The target is a type II toxin-antitoxin system RelE/ParE family toxin.

Target sequence: MAQVRLSARAFADLERIFEFIADRDPARALQTVQRIREAVMILERHPLIGRPVEEGRRELVMAHGRGTYVALYRWFPAEEGVLVLAVRHGCEAGHED

Starting minibinder sequence: MSPESRREYRRLARRLLLVILAAPSDEARASARFARIEEEEEGPSQNLSPLEMTPEREAELRRLRERLERLVAQ

Here is the predicted structure of the unmutated complex.
Amino acid sequence: MAQVRLSARAFADLERIFEFIADRDPARALQTVQRIREAVMILERHPLIGRPVEEGRRELVMAHGRGTYVALYRWFPAEEGVLVLAVRHGCEAGHED
Amino acid sequence: MSPESRREYRRLARRLLLVILAAPSDEARASARFARIEEEEEGPSQNLSPLEMTPEREAELRRLRERLERLVAQ
Repeated sequence: MAQVRLSARAFADLERIFEFIADRDPARALQTVQRIREAVMILERHPLIGRPVEEGRRELVMAHGRGTYVALYRWFPAEEGVLVLAVRHGCEAGHED
Repeated sequence: MSPESRREYRRLARRLLLVILAAPSDEARASARFARIEEEEEGPSQNLSPLEMTPEREAELRRLRERLERLVAQ
């Protein structure tokens, strides 16, 4: 099984997501972060499940309620490790060219 | 919300996130495994492994949540 770790950027992203929700609904903010954690932990057994993107990174799309979250991560097979590089809300990914 | 209440809110939020996200039980082994990755990927990372909630952590989570809820209600 792969070990999953959060980069400093990914932790800060979760903090930002938590703070955005918790200002109005602290219980929902906790639930959201817990659901993101649960979804990201799928990468322990399935590190290749996210879709490939540039530079050897992958994206895991996570649905929660009416929202969507995306985790950007990288798989390191030699170390049997996954590093989550960033987390964003689907609305943030809604920026188009 | 006052500047002071906002500062306490952020401090509590960070503590809540550490309770939810941190898994200290295997940190020594995790750190050794990830040392090379941290050199390549811009520094330290936090171990995110399944967190088994002890009664003490569950109680801490409840206390922090309740404090946060009181701050927001003001």

All structures and binding outcomes here are computed predictions, and none has been checked by experiment.

## Mutant 1

If you tried Q46->E and L61->P in the binder, what would you anticipate for binding? A predicted decline, so the starting design remains the parent sequence, on which mutants are built until one improves on it.

Binder Q46 pairs its strand backbone with target L6 and rests against target F11, while binder L61, in helix 3, only grazes the target. The mutant cannot be placed reliably, so its contacts are unknown. Proline may disrupt the helix, or a charge may suit F11 poorly, but the effects cannot be separated.

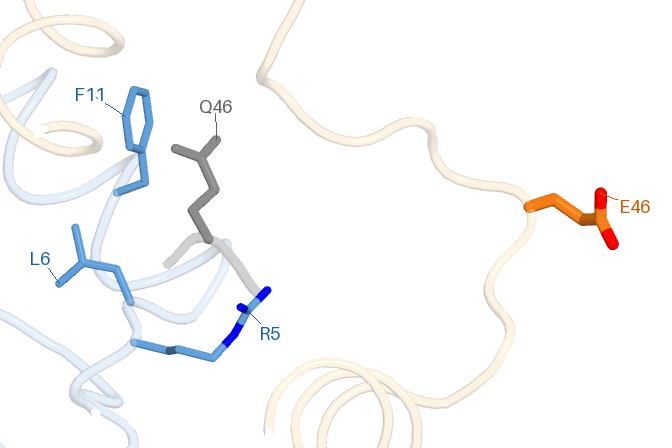
Q46->E is overlaid on the parent's pose near target R5, L6 and F11, with the old side chain gray, the new one orange and target residues blue. These views use one predicted model apiece and draw its polar contacts as dashes; the text counts only contacts that most of the models share.

## Mutant 2

What consequence do E38->V and L48->M have for binding? It is predicted to become stronger, and both mutations enter the parent sequence.

In binder helix 2, position 38 trades a salt bridge with target R5 for nonpolar contact with target F76 and L83. In the binder's loop, M48 keeps leucine's backbone hydrogen bond to target V4 and its place among target V4, L6, R37, V40 and M41. Binder E42 also gains a salt bridge to target R74, though binder Q46 leaves target F11. Better hydrophobic packing is a plausible cause, but neither mutation can be credited alone.

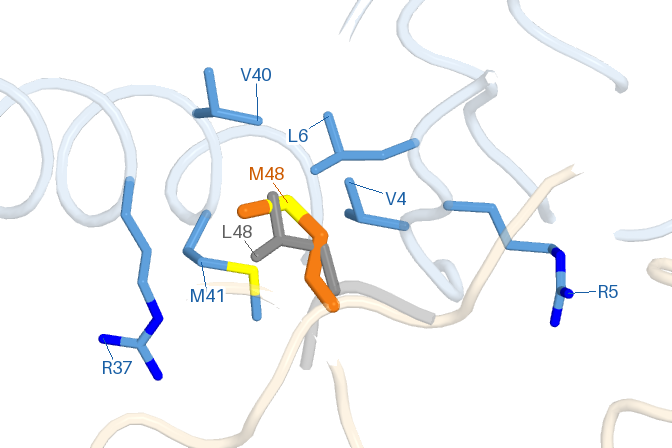
L48->M is shown with target V4, L6, R37, V40 and M41.

## Mutant 3

Is it true that L17->W would leave binding unaffected? No, predicted binding drops.

Binder L17, in helix 1, lies against target E15, F18 and V33. Tryptophan keeps these and also reaches target F11 and L14, but binder L21 loses touch with target V33 and R37. The large ring probably makes its extra contacts at its neighbor's expense.

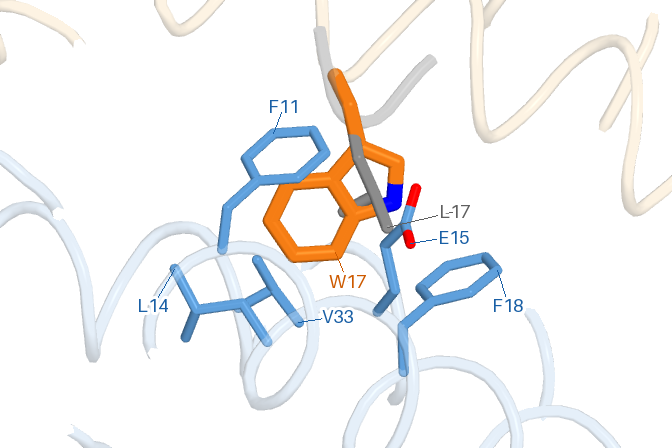
L17->W is shown with target F11, L14, E15, F18 and V33.

## Mutant 4

Is F34->D likely to strengthen binding? No, it is predicted to weaken it greatly.

From helix 2, binder F34 nestles among target Q3, R5, F76, E79, G81 and V82. Aspartate merely brushes E79, and the salt bridge from binder E42 to target R74 disappears. The short acid presumably leaves the ring's space empty while bringing like charges together.

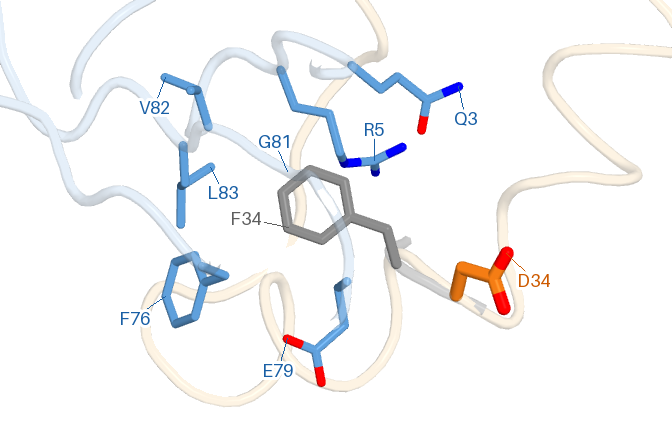
F34->D is shown with target Q3, R5, F76, E79, G81 and V82.

## Mutant 5

What would you anticipate from Q46->I? A large predicted improvement, and I46 joins the parent sequence.

In the parent, binder Q46 offers only its backbone pairing with target L6. Isoleucine preserves that and adds contact with target F11, which binder R14 and L17 now touch too. A beta-branched, nonpolar side chain suits a strand and probably completes a hydrophobic cluster around the ring.

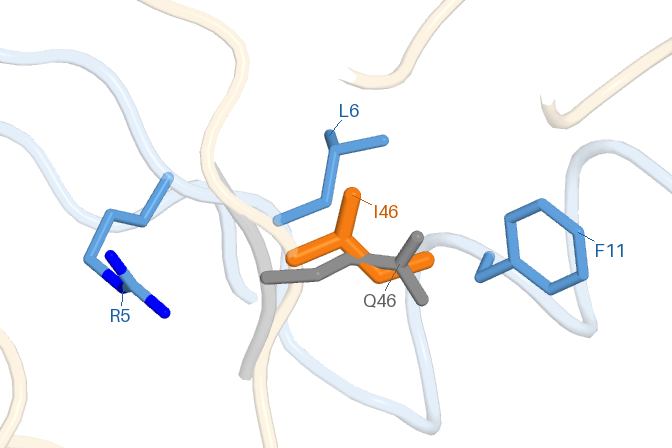
Q46->I is shown with target R5, L6 and F11.

## Mutant 6

What does E41->Q do to binding? Essentially nothing in the prediction, so the parent sequence keeps E41.

This binder helix 2 residue forms a salt bridge with target R74, and glutamine replaces it with a hydrogen bond. A neutral polar partner seems sufficient, perhaps because binder E42 also pairs with that arginine.

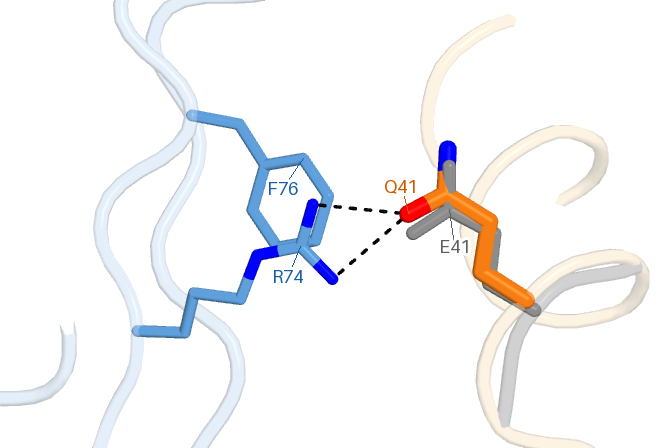
E41->Q is shown with target R74 and F76.

## Mutant 7

Would V38->L with S49->K leave binding unaffected? No, predicted binding falls sharply.

Binder L38 keeps valine's contact with target L83 and adds target R5 and F76. In the loop, binder S49 touches target Q3 and hydrogen bonds to target E44 and the V4 backbone; lysine gives all this up and only skims target M41. That loss looks the likelier cause, although the paired mutations leave it unproven.

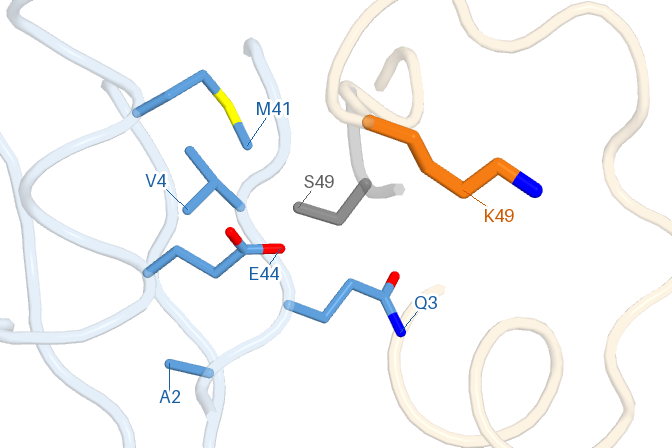
S49->K is shown with target Q3, V4, M41 and E44.

## Mutant 8

Is M48->Y likely to strengthen binding? No, modelled binding is much weaker.

Binder Y48 touches the same target residues as methionine and adds a hydrogen bond to the backbone of target R37. Next door, however, binder S49 loses its hold on target Q3, V4 and E44. The rigid ring may fit only by displacing the loop.

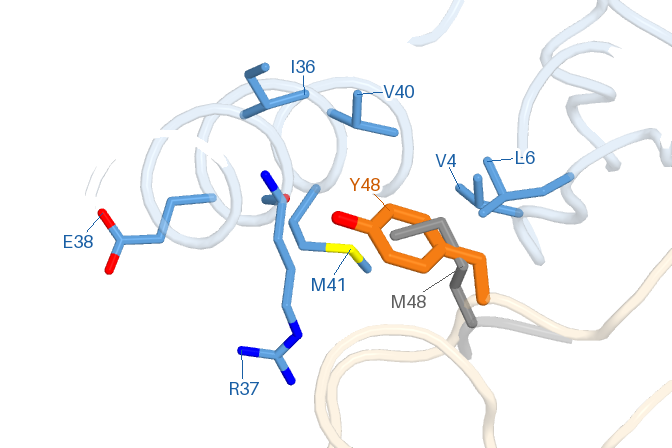
M48->Y is shown with target V4, L6, R37, V40 and M41.

## Mutant 9

If you tried S49->T, what outcome would you expect? A steep decline in predicted binding.

Threonine retains a hydroxyl, yet binder T49 makes none of serine's contacts with target Q3, V4 and E44, and sits at the fringe of target R37 and M41. Its extra methyl group may prevent the close approach those hydrogen bonds need. Together with the lysine mutant, this suggests little room at this position.

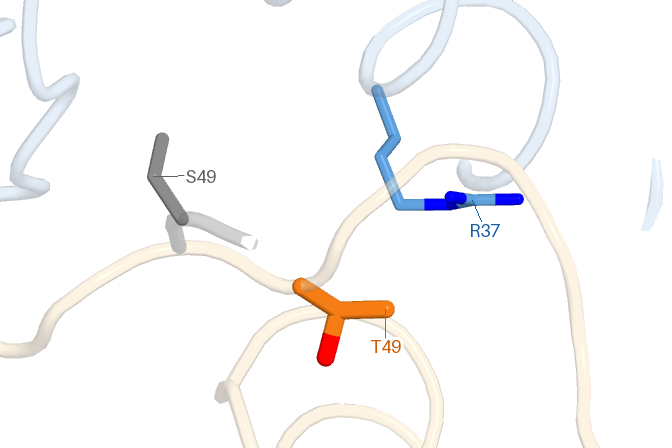
S49->T is shown near target R37, with the old binder overlaid on the new pose.

## Mutant 10

What consequence does L51->D have for binding? It is predicted to become weaker.

Binder L51, in the loop, leans on target R37. Aspartate might seem a natural partner for arginine, but it hardly reaches it and forms no salt bridge. Binder S49 also exchanges its usual contacts for a backbone hydrogen bond to target R37. Leucine probably steadies the loop by covering the arginine's nonpolar stem.

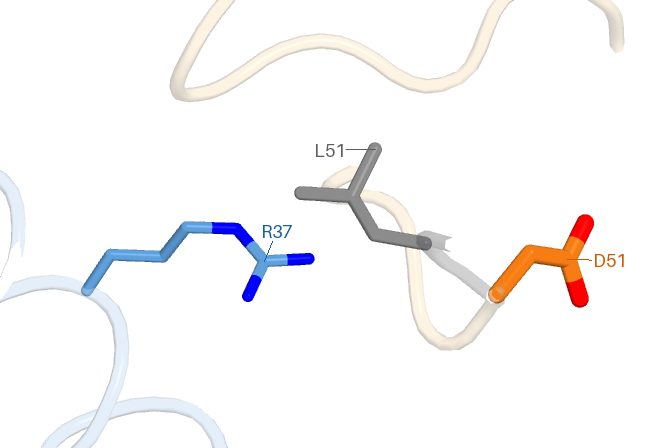
L51->D is shown with target R37.

## Mutant 11

Is it true that R14->Y would make no difference to binding? No, binding is expected to drop.

Binder R14, in helix 1, both lies against target F11 and forms a salt bridge with target E15. Tyrosine keeps only the F11 contact, which suggests that the charge pair contributes.

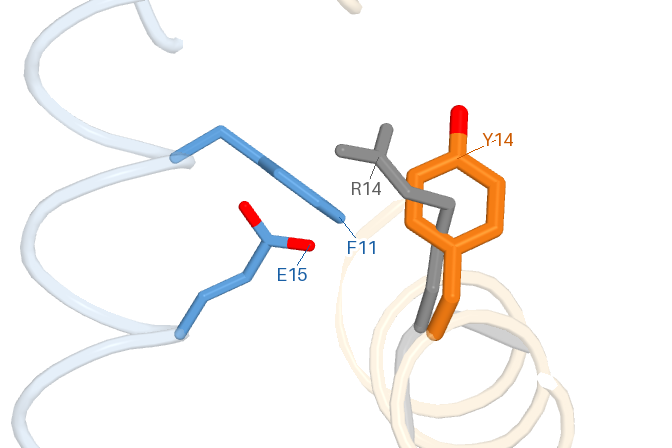
R14->Y is shown with target F11 and E15.

## Mutant 12

Are L16->K and I20->V likely to strengthen binding? No, the prediction is far weaker binding.

In helix 1, binder L16 covers target F18 and L30, while binder I20 meets target L30, V33, Q34 and R37. No trustworthy arrangement emerges for the mutant complex. Adding a charge and trimming a side chain could each damage this largely hydrophobic patch, and their shares are unknown.

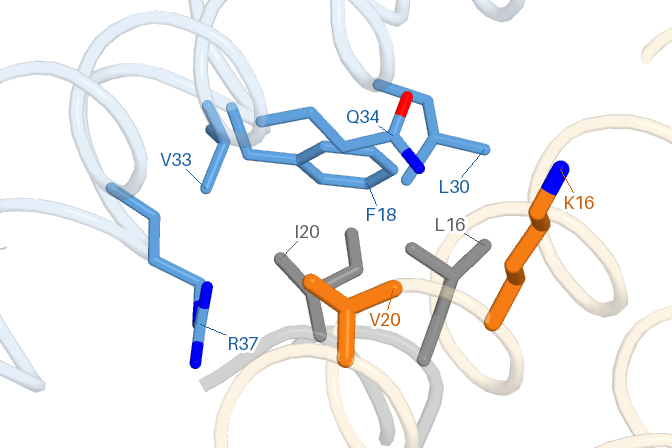
L16->K and I20->V are shown with target F18, L30, V33, Q34 and R37.

## Mutant 13

What would you anticipate from L17->K together with N47->S? A large predicted decline.

Binder K17 gains a salt bridge with target E19 but abandons leucine's contacts with target F11 and V33, and binder R14 loses target F11 and E15. On the strand, binder S47 lacks asparagine's hydrogen bond to target Q3. Either mutation could be responsible, and the new charge pair apparently cannot cover the losses.

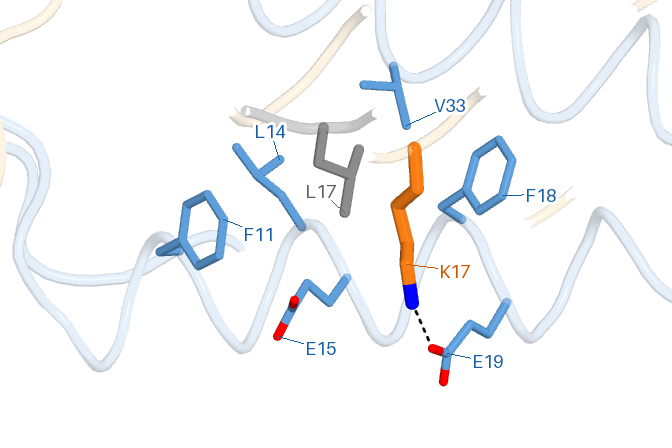
L17->K is shown with target F11, E15, F18, E19 and V33.

## Mutant 14

How does V38->R affect binding? Computed binding becomes weaker.

Binder R38 still touches target L83 and adds target F76, but binder E41 and E42 both lose their salt bridges to target R74. The new positive charge may compete for those glutamates or repel the target's arginine.

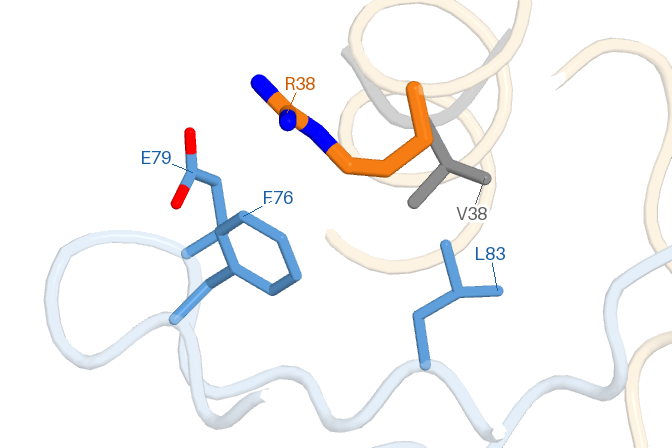
V38->R is shown with target F76, E79 and L83.

## Mutant 15

Would N47->W leave binding as it is? No, predicted binding drops.

Binder W47 stays against target Q3 but loses asparagine's hydrogen bond to it. Binder S49 also lets go of target Q3 and the V4 backbone. Bulk on the strand seems to unsettle the adjoining loop.

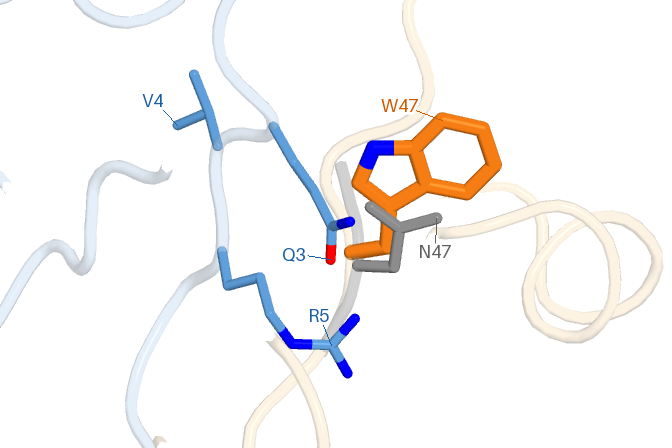
N47->W is shown with target Q3, V4 and R5.

## Mutant 16

Is R14->N likely to strengthen binding? No, it is predicted to weaken it.

Binder N14 hydrogen bonds to target E15 in place of the salt bridge and no longer reaches target F11. Since tyrosine also falls short, arginine's advantage is probably that it supplies both reach and charge.

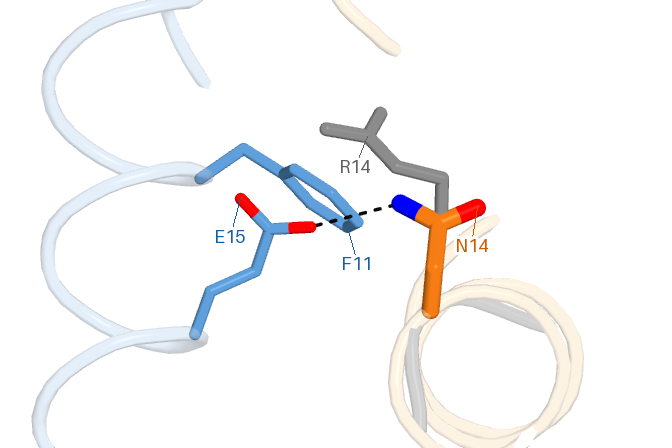
R14->N is shown with target F11 and E15.

## Mutant 17

If you tried P50->G, what outcome would you anticipate? A predicted improvement, and G50 is carried into the parent sequence.

Proline and glycine alike make only glancing contact with target E44 from this binder loop position. Farther off, binder R10 gains contact with target E19 and binder L61 with target L30, while binder I20 and L21 lose some packing. The contacts do not clearly explain the gain, though a more flexible backbone might relieve strain.

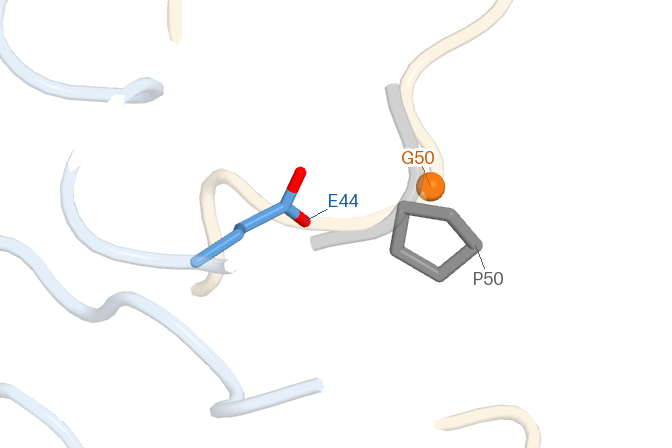
P50->G is shown with target E44.

## Mutant 18

What consequence does F34->P have for binding? Modelled binding becomes weaker.

The broad footprint of binder F34 shrinks to a faint touch on target R5, and binder E41 and E42 lose their salt bridges to target R74. Proline removes the aromatic ring and may also distort helix 2.

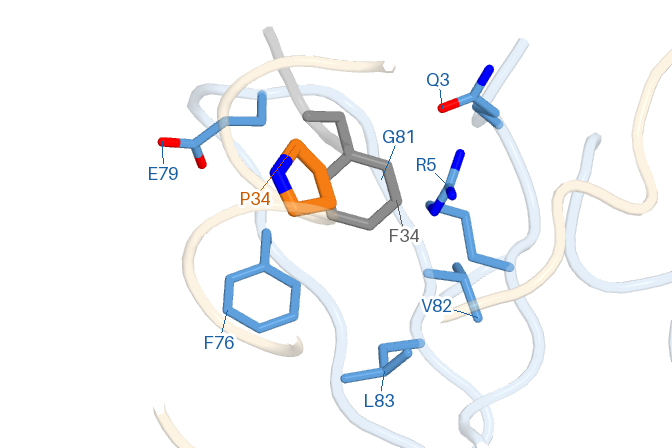
F34->P is shown with target Q3, R5, F76, E79, G81 and V82.

## Mutant 19

Is it true that F34->N and E42->R would leave binding unaffected? No, binding is predicted to drop.

Of phenylalanine's partners, binder N34 retains only target R5. Binder R42 has no lasting contact, whereas glutamate pairs with target R74 and lies against target L83 and L85. The other position 34 mutants suggest that losing the ring is enough to hurt, so the cost of the charge reversal remains uncertain.

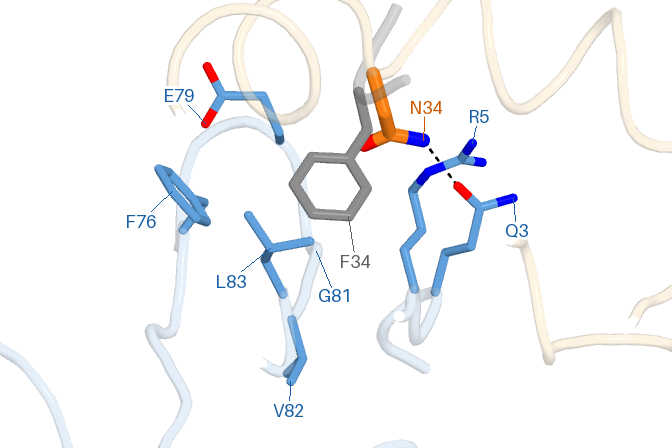
F34->N is shown with target Q3, R5, F76, E79, G81 and V82.

## What the predictions favor

The best design carries E38->V, Q46->I, L48->M and P50->G, and is predicted to bind far better than the start, with a confidently modelled interface.

Its sequence: MSPESRREYRRLARRLLLVILAAPSDEARASARFARIVEEEEGPSINMSGLEMTPEREAELRRLRERLERLVAQ

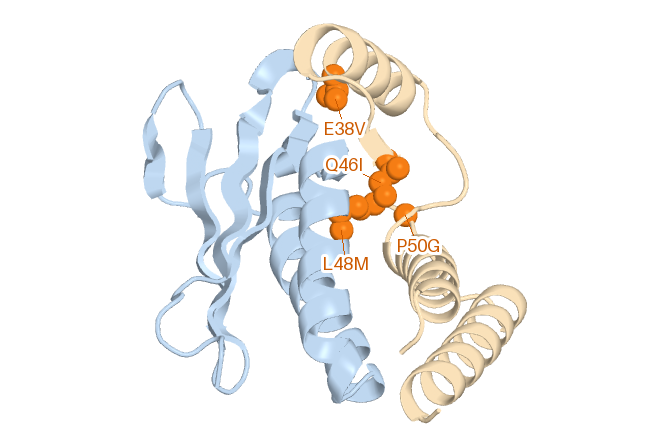
The final complex shows the target in pale blue and the binder in pale orange, with side chains that differ from the start as orange spheres.

Against target F11, F18, L30 and V33, the predictions favor a helix face of medium-sized nonpolar side chains, here binder L16, L17, I20 and L21. At its edge, binder R14 supplies a long, positive side chain for target F11 and E15. Tryptophan at binder position 17 is disfavored, as are both double mutants that put lysine on this face.

Around target F76 and L83, they favor an aromatic ring at binder position 34 and a small nonpolar residue such as valine at 38. Binder E41 and E42 pair with target R74, with glutamine serving about equally at 41. Removing the ring or adding positive charge nearby is best avoided.

Along target Q3 to L6, they favor backbone pairing supported by binder residues of closely matched size: hydrophobic I46, compact polar N47, flexible nonpolar M48 and small hydrogen-bonding S49, followed by G50 and nonpolar L51. Aromatic bulk at 47 or 48, enlargement at 49 and an acid at 51 all lower predicted binding. Throughout, a side chain that gains contacts of its own can still fare worse when its neighbors lose theirs.